# Side-chain replacements in a minibinder against RuvC

A tyrosine sits in a loop of the bacterial crossover junction endodeoxyribonuclease RuvC, its broad ring next to a glycine with no side chain at all. This loop and the neighbouring helices form the site for an 82-residue helical minibinder.

Target sequence: MRILGIDPGYGRIGFGVIDKIGNTFKLIDFGVIETDKNADLNKRLLEIYEKMNELINKYNPDEAAVESLFFFKNVKTAIQVGEARGVILLTLQQAGLVIAEYTPYQVKQAITGYGRAEKGQIQRMLKTIFNLKKTPTPDDAADAIAIAFCHGNYRRF

Starting binder: SEELLRLIRESTEMFREFRENFLDFVANPGGDNEYIKDMILEGSGEPDLSAEQQVAIATRSFREGLRDFLTIMSILIRQLLQ

This is the structural model for those sequences.
Amino acid sequence: MRILGIDPGYGRIGFGVIDKIGNTFKLIDFGVIETDKNADLNKRLLEIYEKMNELINKYNPDEAAVESLFFFKNVKTAIQVGEARGVILLTLQQAGLVIAEYTPYQVKQAITGYGRAEKGQIQRMLKTIFNLKKTPTPDDAADAIAIAFCHGNYRRF
Amino acid sequence: SEELLRLIRESTEMFREFRENFLDFVANPGGDNEYIKDMILEGSGEPDLSAEQQVAIATRSFREGLRDFLTIMSILIRQLLQ
């Protein structure tokens, strides 16, 4: 089973693609989608839509996992991330993917065994679980891999 | 490998801390257990939950956390035995 993990954001979106084969996890690819910071909102949302479809077509995932919105102190940031997340969810739904959502707490708990894990601990665990030569970077991409892994554990059996 | 053993120990120690704080919290939900209260806020985004709602969320989170902990231990131990 191939899982696409998404760490939603407005200016930068993390993605991770993993295969779950029985109880074995394999990292296929990861990275970030960045939009033109000089473009207006509607053009940036269109860019997200297009880049998401490119990812889906490239990797042909079976299921998708997206992080739930987290509490933001900045209302403008929360709105922008929500708009970007809406476009992301639309691309996944149009592609007919099973879509699952996970809180930041659920993701941290799945990758480390407890929900208050720090970024460094998550990254060390990812490196070990996926037998990587180096910690995935940037942080948004690492988070997306962790989201995909979280879904792989919830989809047991 | 030595790194796998360190991660197993680290994850075990951190889960033990979670368990101890969970047990403390459910024994005294009106108290000041910042560990569990921060976890509830981080997971739910709701700052004004009742004590009963907090206990329910904490209990569900602990049950799921135990399952996830056992899963990650299985993965690490399997890798250690290869």

All structures and binding outcomes here come from computation, and none has been measured. Each design is made from the best design so far and compared with it. Replacements are always in the binder.

## Design 1: L7Y, D38W and M39L

In the starting binder, L7 in helix 1 rests on target T128. In helix 2, D38 forms a salt bridge with target R116, and M39 lies against target Y105.

With all three replaced, the design is predicted to bind worse. It cannot be placed reliably on the target, so contacts offer no explanation. The starting binder stays.

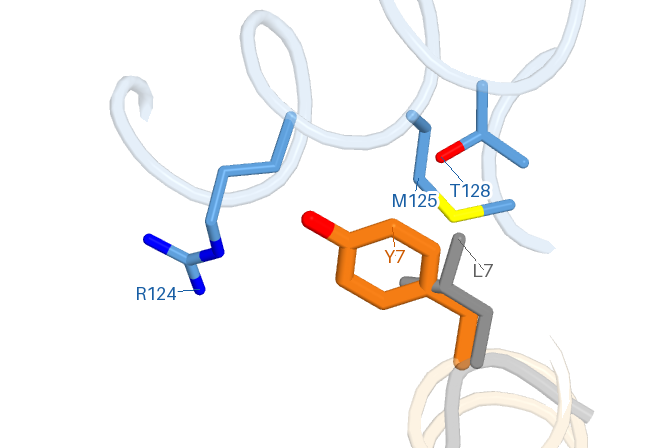
L7Y beside target R124, M125 and T128, with the old side chain gray, the new one orange and target residues blue. Here and below, any dashes link polar atoms that lie close in one sampled model; some don't hold up in repeat predictions, and the text doesn't count them.

## Design 2: D68F

D68, in helix 3, lies against target Q109 and A110. With phenylalanine in its place, the modelled interaction gets much stronger.

The ring keeps both neighbours and also reaches target N153 and Y154. Elsewhere, binder F15 gains contact with target G113 and Y114, and binder E42 with target Y105. A ring probably covers this patch more fully than aspartate, without the cost of burying a charge. D68F is carried forward.

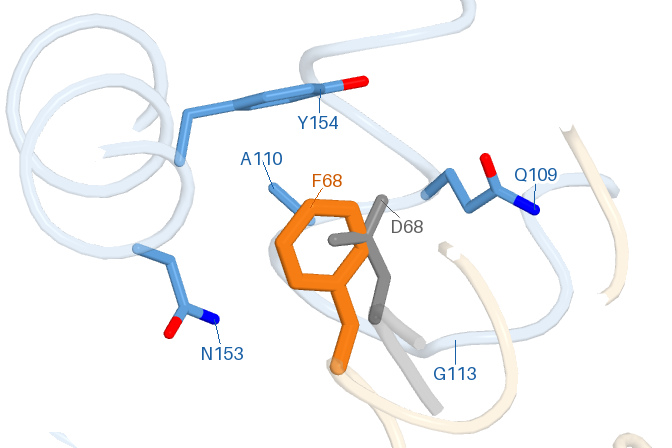
D68F among target Q109, A110, N153 and Y154.

## Design 3: F15L, E42A and F68H

F15 in helix 1 touches target G113 and Y114, while E42 in helix 2 touches target Y105 and pairs with target K108. F68 covers the patch just described.

The replacements are predicted to destabilize the complex greatly. H68 keeps the same neighbours, but L15 has no lasting target contact and A42 loses the salt bridge. Either loss, or histidine's greater polarity, could be responsible.

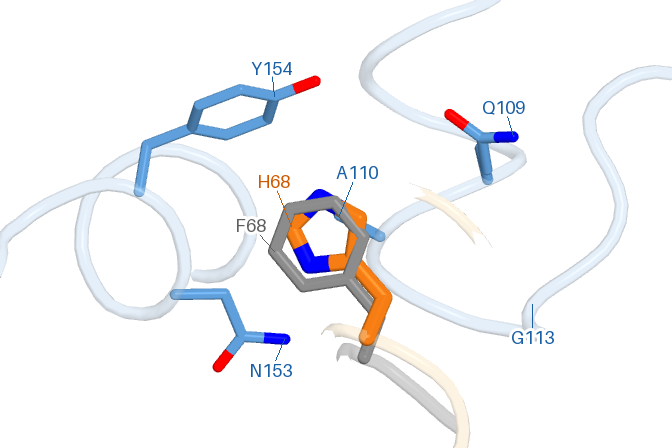
F68H among target Q109, A110, N153 and Y154.

## Design 4: L4E, F15V and I75V

L4 in helix 1 grazes target T128, F15 lies on target G113 and Y114, and I75 in helix 3 meets target F25.

This combination is predicted to bind far worse. E4 settles against target T128 and V75 adds target I129, but V15 keeps only target G113. Losing the ring at position 15 may matter, as may a new close approach between the positive charges of binder R6 and target R124.

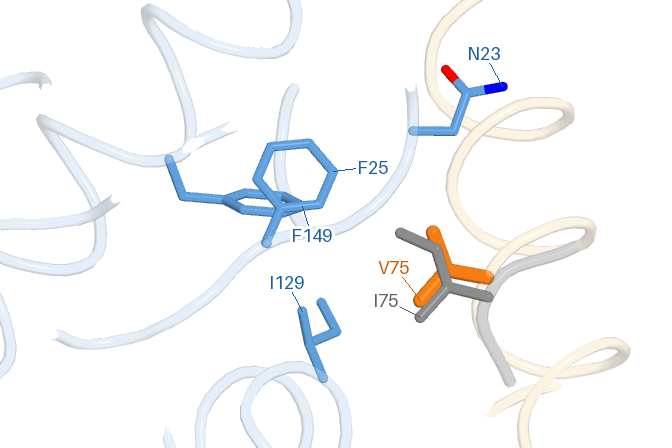
I75V near target N23, F25, I129 and F149.

## Design 5: F69M and L76F

Both positions are in helix 3, where F69 brushes target T112 and G113, and L76 sits against target M125 and T128.

The modelled interaction gets much weaker, and no dependable arrangement emerges. Phenylalanine may be too bulky at position 76, or F69 may support the binder's own fold.

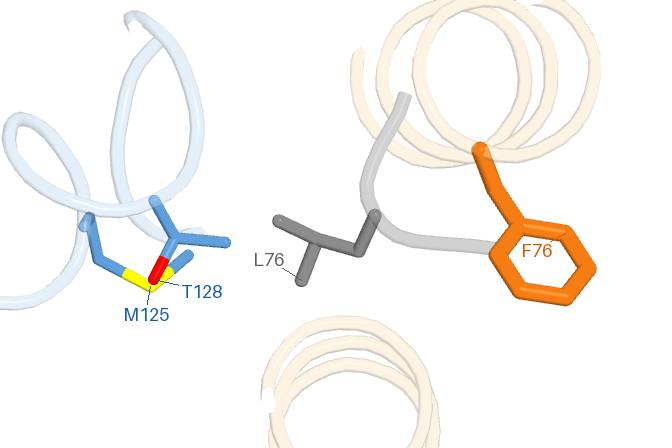
L76F beside target M125 and T128.

## Design 6: M14G

M14, in helix 1, leans on target Y114. Removing its side chain leaves predicted binding about the same.

G14 hardly reaches the tyrosine and binder F15 loses its loop contacts, while binder E10 gains target Q121. The methionine seems dispensable, but the best design so far remains design 2.

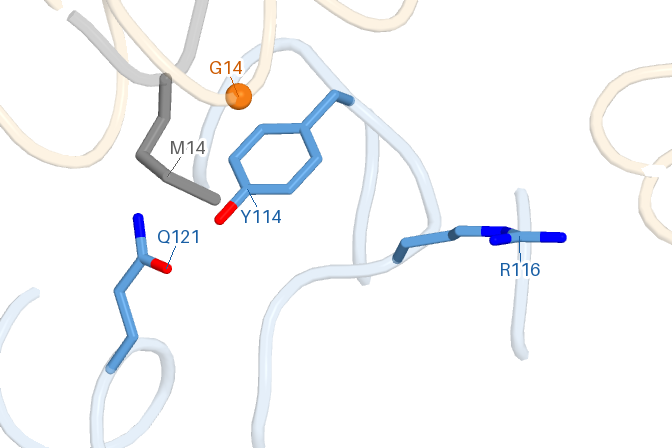
M14G near target Y114, R116 and Q121.

## Design 7: F18V, F68Y and I75V

F18 in helix 1 contacts target Y114, F68 spans target Q109, A110, N153 and Y154, and I75 touches target F25.

The result is predicted to bind far worse, and its position on the target is uncertain. Two side chains shrink while another gains a hydroxyl, and their effects cannot be separated.

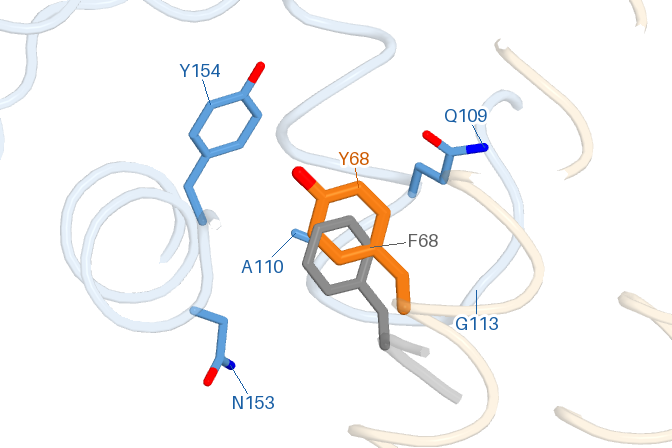
F68Y among target Q109, A110, N153 and Y154.

## Design 8: G65A and F68L

G65 skims target Q109 and G113, one helical turn from where F68 covers its patch. Together, the replacements are predicted to destabilize the complex severely.

A65 meets target Q109 and L68 keeps the ring's partners, but binder F15 and F18 both lose target Y114. Leucine may fill the patch less well, or the added methyl at position 65 may nudge the binder off the loop.

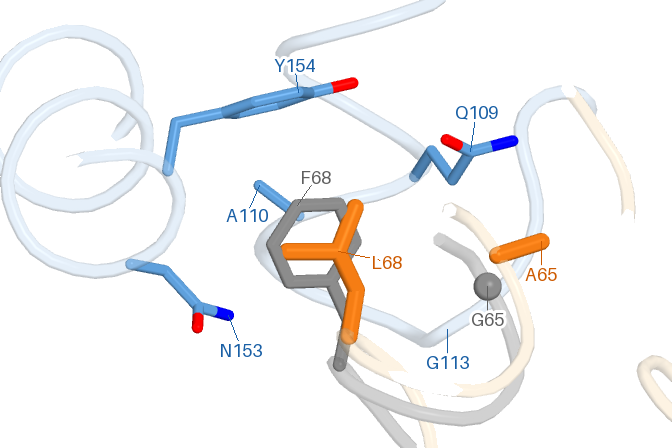
F68L and G65A near target Q109, A110, G113, N153 and Y154.

## Design 9: F18K, Y35R and I72F

F18 rests on target Y114, and Y35 in helix 2 on target R116. I72 in helix 3 sits in a hydrophobic pocket formed by target I111, M125, I129 and F149.

The modelled interaction becomes far weaker, with no trustworthy structure to inspect. A positive charge facing target R116, a lost ring and a crowded pocket are all plausible causes.

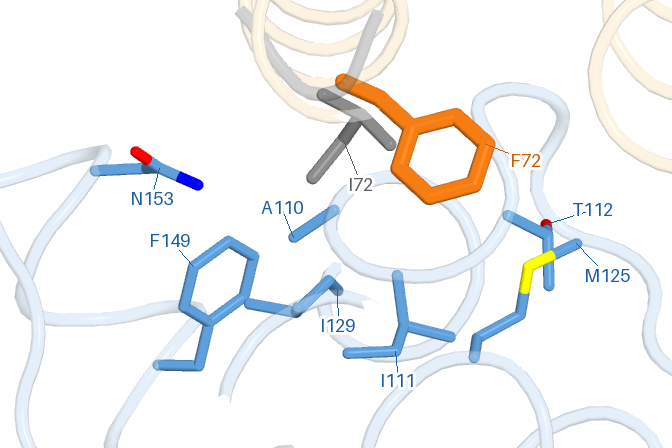
I72F among target I111, M125, I129 and F149.

## Design 10: F18W

F18, a partner of target Y114, now changes alone. The tryptophan version is predicted to bind worse.

W18 still touches the tyrosine and adds a hydrogen bond to the backbone of target G113, while binder F15 loses target Y114. The larger ring may fit the loop less comfortably, despite its extra bond.

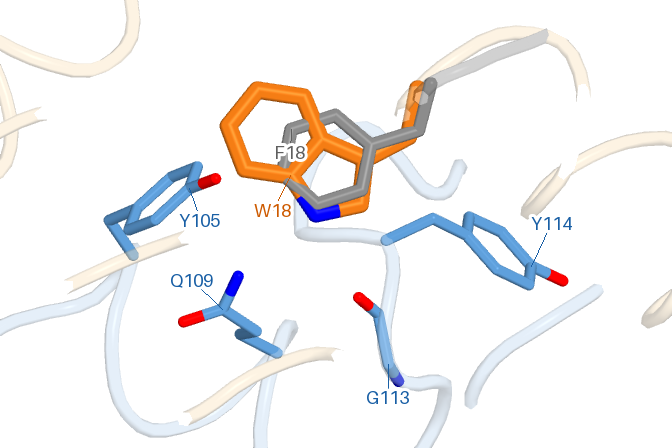
F18W near target Y105, Q109, G113 and Y114.

## Design 11: E10M, F68M and T71S

E10 in helix 1 forms a salt bridge with target R124. In helix 3, F68 covers its patch and T71 just reaches target N153.

These replacements make the modelled interaction much weaker. M68 retains the ring's neighbours and S71 hydrogen-bonds to target N153, but M10 trades the salt bridge for contact with target Q121. The lost charge pair, the lost ring or both probably outweigh the gains.

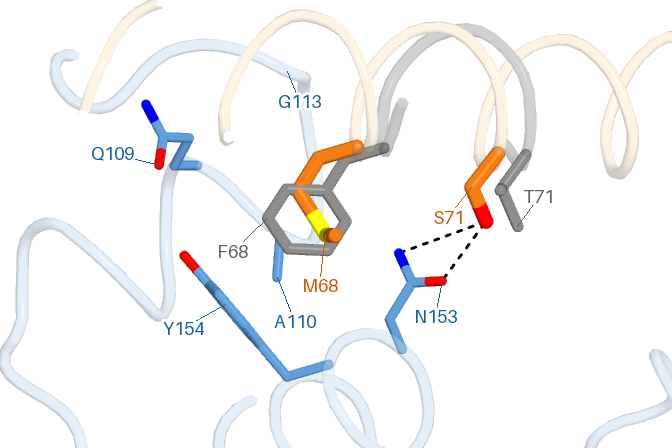
F68M and T71S near target Q109, A110, N153 and Y154.

## Design 12: L7K, Y35L and L76E

L7 and L76 both press against target M125 and T128, while Y35 lies along target R116.

The design is predicted to bind far worse and finds no well-defined placement. Charged groups are costly to remove from water, so they probably suit this surface less well than the leucines, though Y35L may contribute too.

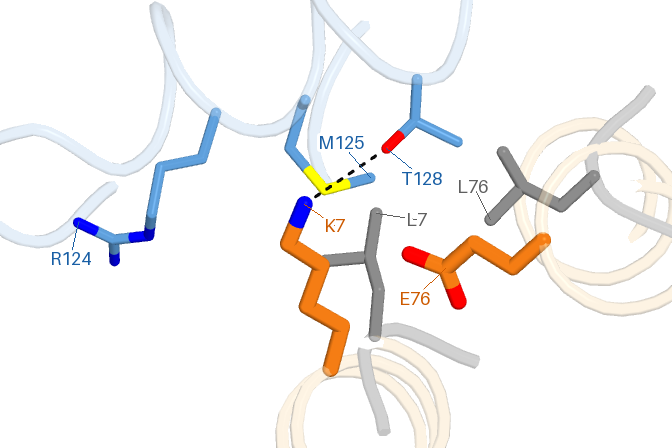
L7K and L76E beside target R124, M125 and T128.

## Design 13: S11N, E13R and F68N

In helix 1, S11 lightly touches target Y114 and M125, and E13 has no persistent target partner. F68 occupies its usual patch.

The set is predicted to destabilize the complex. N11 and N68 hydrogen-bond to the target backbone at T112 and Q109, respectively, but N68 falls short of target N153 and Y154. Reduced coverage is a possible cause, although designs that kept those contacts with other side chains fared worse still.

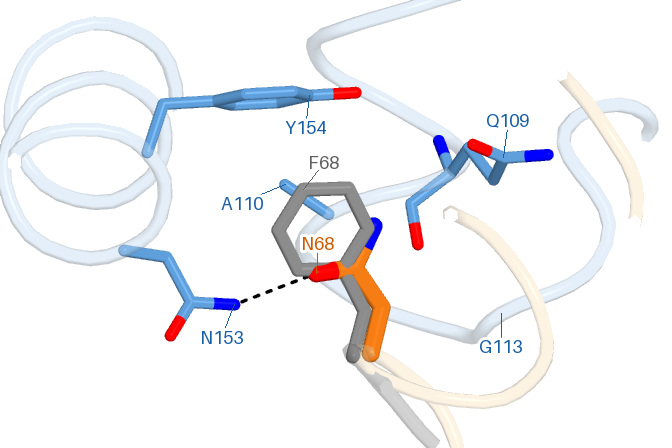
F68N among target Q109, A110, N153 and Y154.

## Design 14: I72Y

I72 nestles among target I111, M125, I129 and F149. With tyrosine there, the modelled interaction gets weaker.

Y72 keeps only target M125 and I129, and binder I75 loses target F25. The long, polar-tipped ring apparently fits the pocket less well than compact isoleucine.

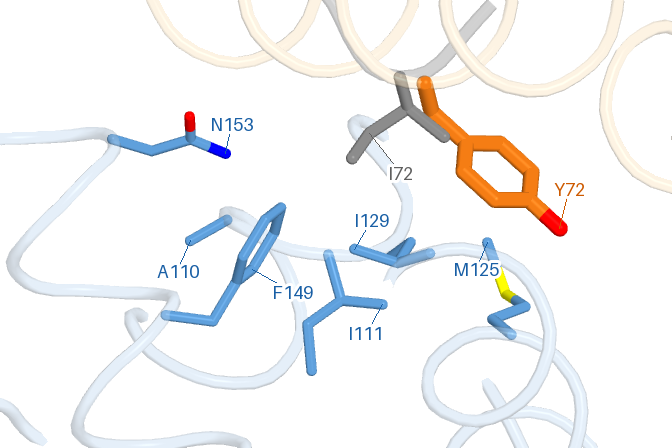
I72Y among target I111, M125, I129 and F149.

## Design 15: G43L and E64R

G43 in helix 2 makes glancing contact with target T103 and Y105, as E64 in helix 3 does with target Q109 and Y154.

The pair is predicted to stabilize the complex. L43 now lies on target Y105 and R64 on target Y154. Covering these tyrosines seems to outweigh losing binder E42's salt bridge to target K108 and binder S61's hydrogen bond to target Y105. Neither replacement can take sole credit, and both are carried forward.

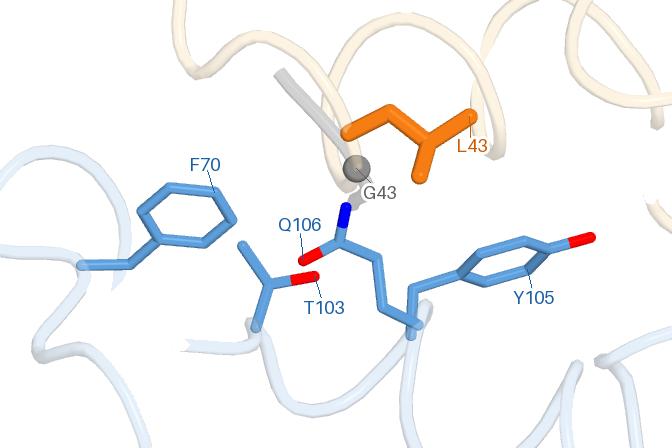
G43L near target F70, T103, Y105 and Q106.

## Design 16: Q79K

Q79, near the end of helix 3, touches target T128 and hydrogen-bonds to its backbone. The lysine variant is predicted to bind worse.

K79 contacts target T128 and I129 and bonds to target N131 instead. The original backbone bond may hold the helix end in a more favorable position.

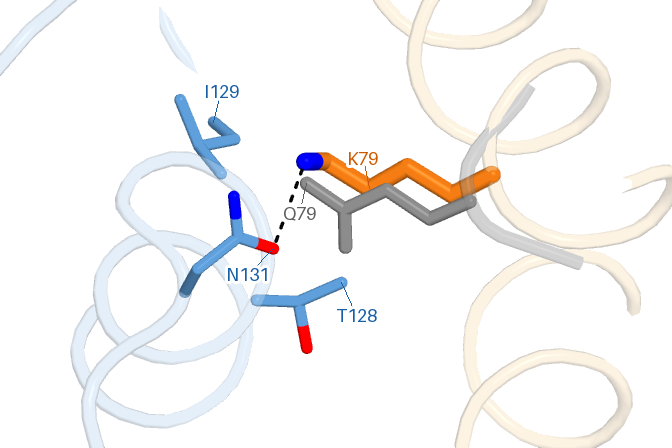
Q79K beside target T128, I129 and N131.

## Design 17: F18I, R67L and T71N

F18 lies on target Y114. In helix 3, R67 hydrogen-bonds to the backbone of target N153, a residue that binder T71 only grazes.

The modelled interaction gets far weaker. I18 still meets target Y114, and L67 and N71 both touch target F157, but the backbone bond disappears and binder F15 leaves the loop. The new contacts presumably fail to make up for the missing bond and ring.

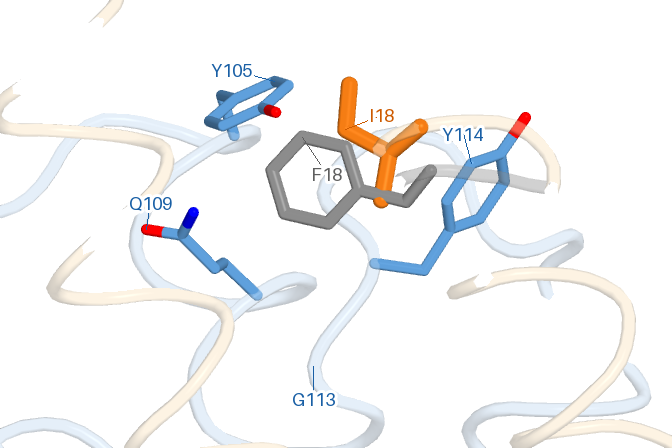
F18I near target Y105, Q109, G113 and Y114.

## Design 18: L4I, S11T and M14G

All three positions lie in helix 1. L4 brushes target T128, S11 skims target Y114, Q121 and M125, and M14 leans on target Y114.

This design is predicted to bind better. I4 sits against target T128, while T11 contacts target T112 and M125 and hydrogen-bonds to target Q121. G14 scarcely touches the tyrosine, and binder D38 regains its salt bridge with target R116. Because M14G alone made little difference earlier, the branched side chains at positions 4 and 11 are the likelier contributors. All three replacements are kept.

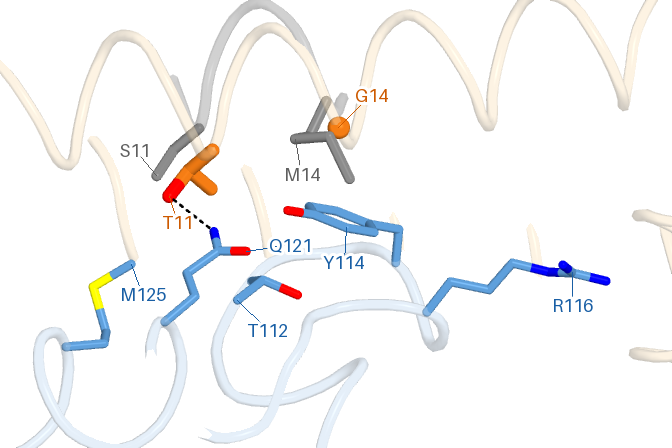
S11T and M14G near target T112, Y114, Q121 and M125.

## The resulting binder

Design 18 is the best overall. It carries L4I, S11T, M14G, G43L, E64R and D68F, and is predicted to bind far better than the starting binder.

Final sequence: SEEILRLIRETTEGFREFRENFLDFVANPGGDNEYIKDMILELSGEPDLSAEQQVAIATRSFRRGLRFFLTIMSILIRQLLQ

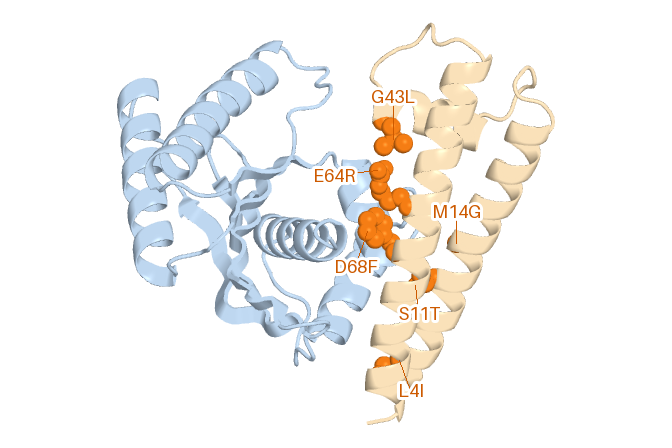
The whole final complex, with the target pale blue, the binder pale orange and side chains that differ from the start as orange spheres.

## What this target wants from a binder

The predictions most clearly favor phenylalanine at binder position 68, spanning target Q109, A110, N153 and Y154. Every design that removes it fares worse, although each includes other replacements. Nearby, they favor isoleucine over tyrosine in the pocket at position 72, and glutamine over lysine at position 79, where it bonds to the target backbone. At the target's G113 and Y114, they prefer binder F18 to tryptophan, while position 14 needs no side chain.

Evidence from combined replacements is less direct. It favors keeping binder F15, leucines at 7 and 76 against target M125 and T128, E10 opposite target R124, and R67 at the backbone of target N153. It also supports branched I4 and T11 in helix 1, and L43 and R64 against target Y105 and Y154.

The changes to avoid are large rings at positions 7, 72 and 76, charges in place of the interface leucines, and smaller side chains in place of the interface phenylalanines. In these predictions, an added hydrogen bond seldom compensates for disturbed packing.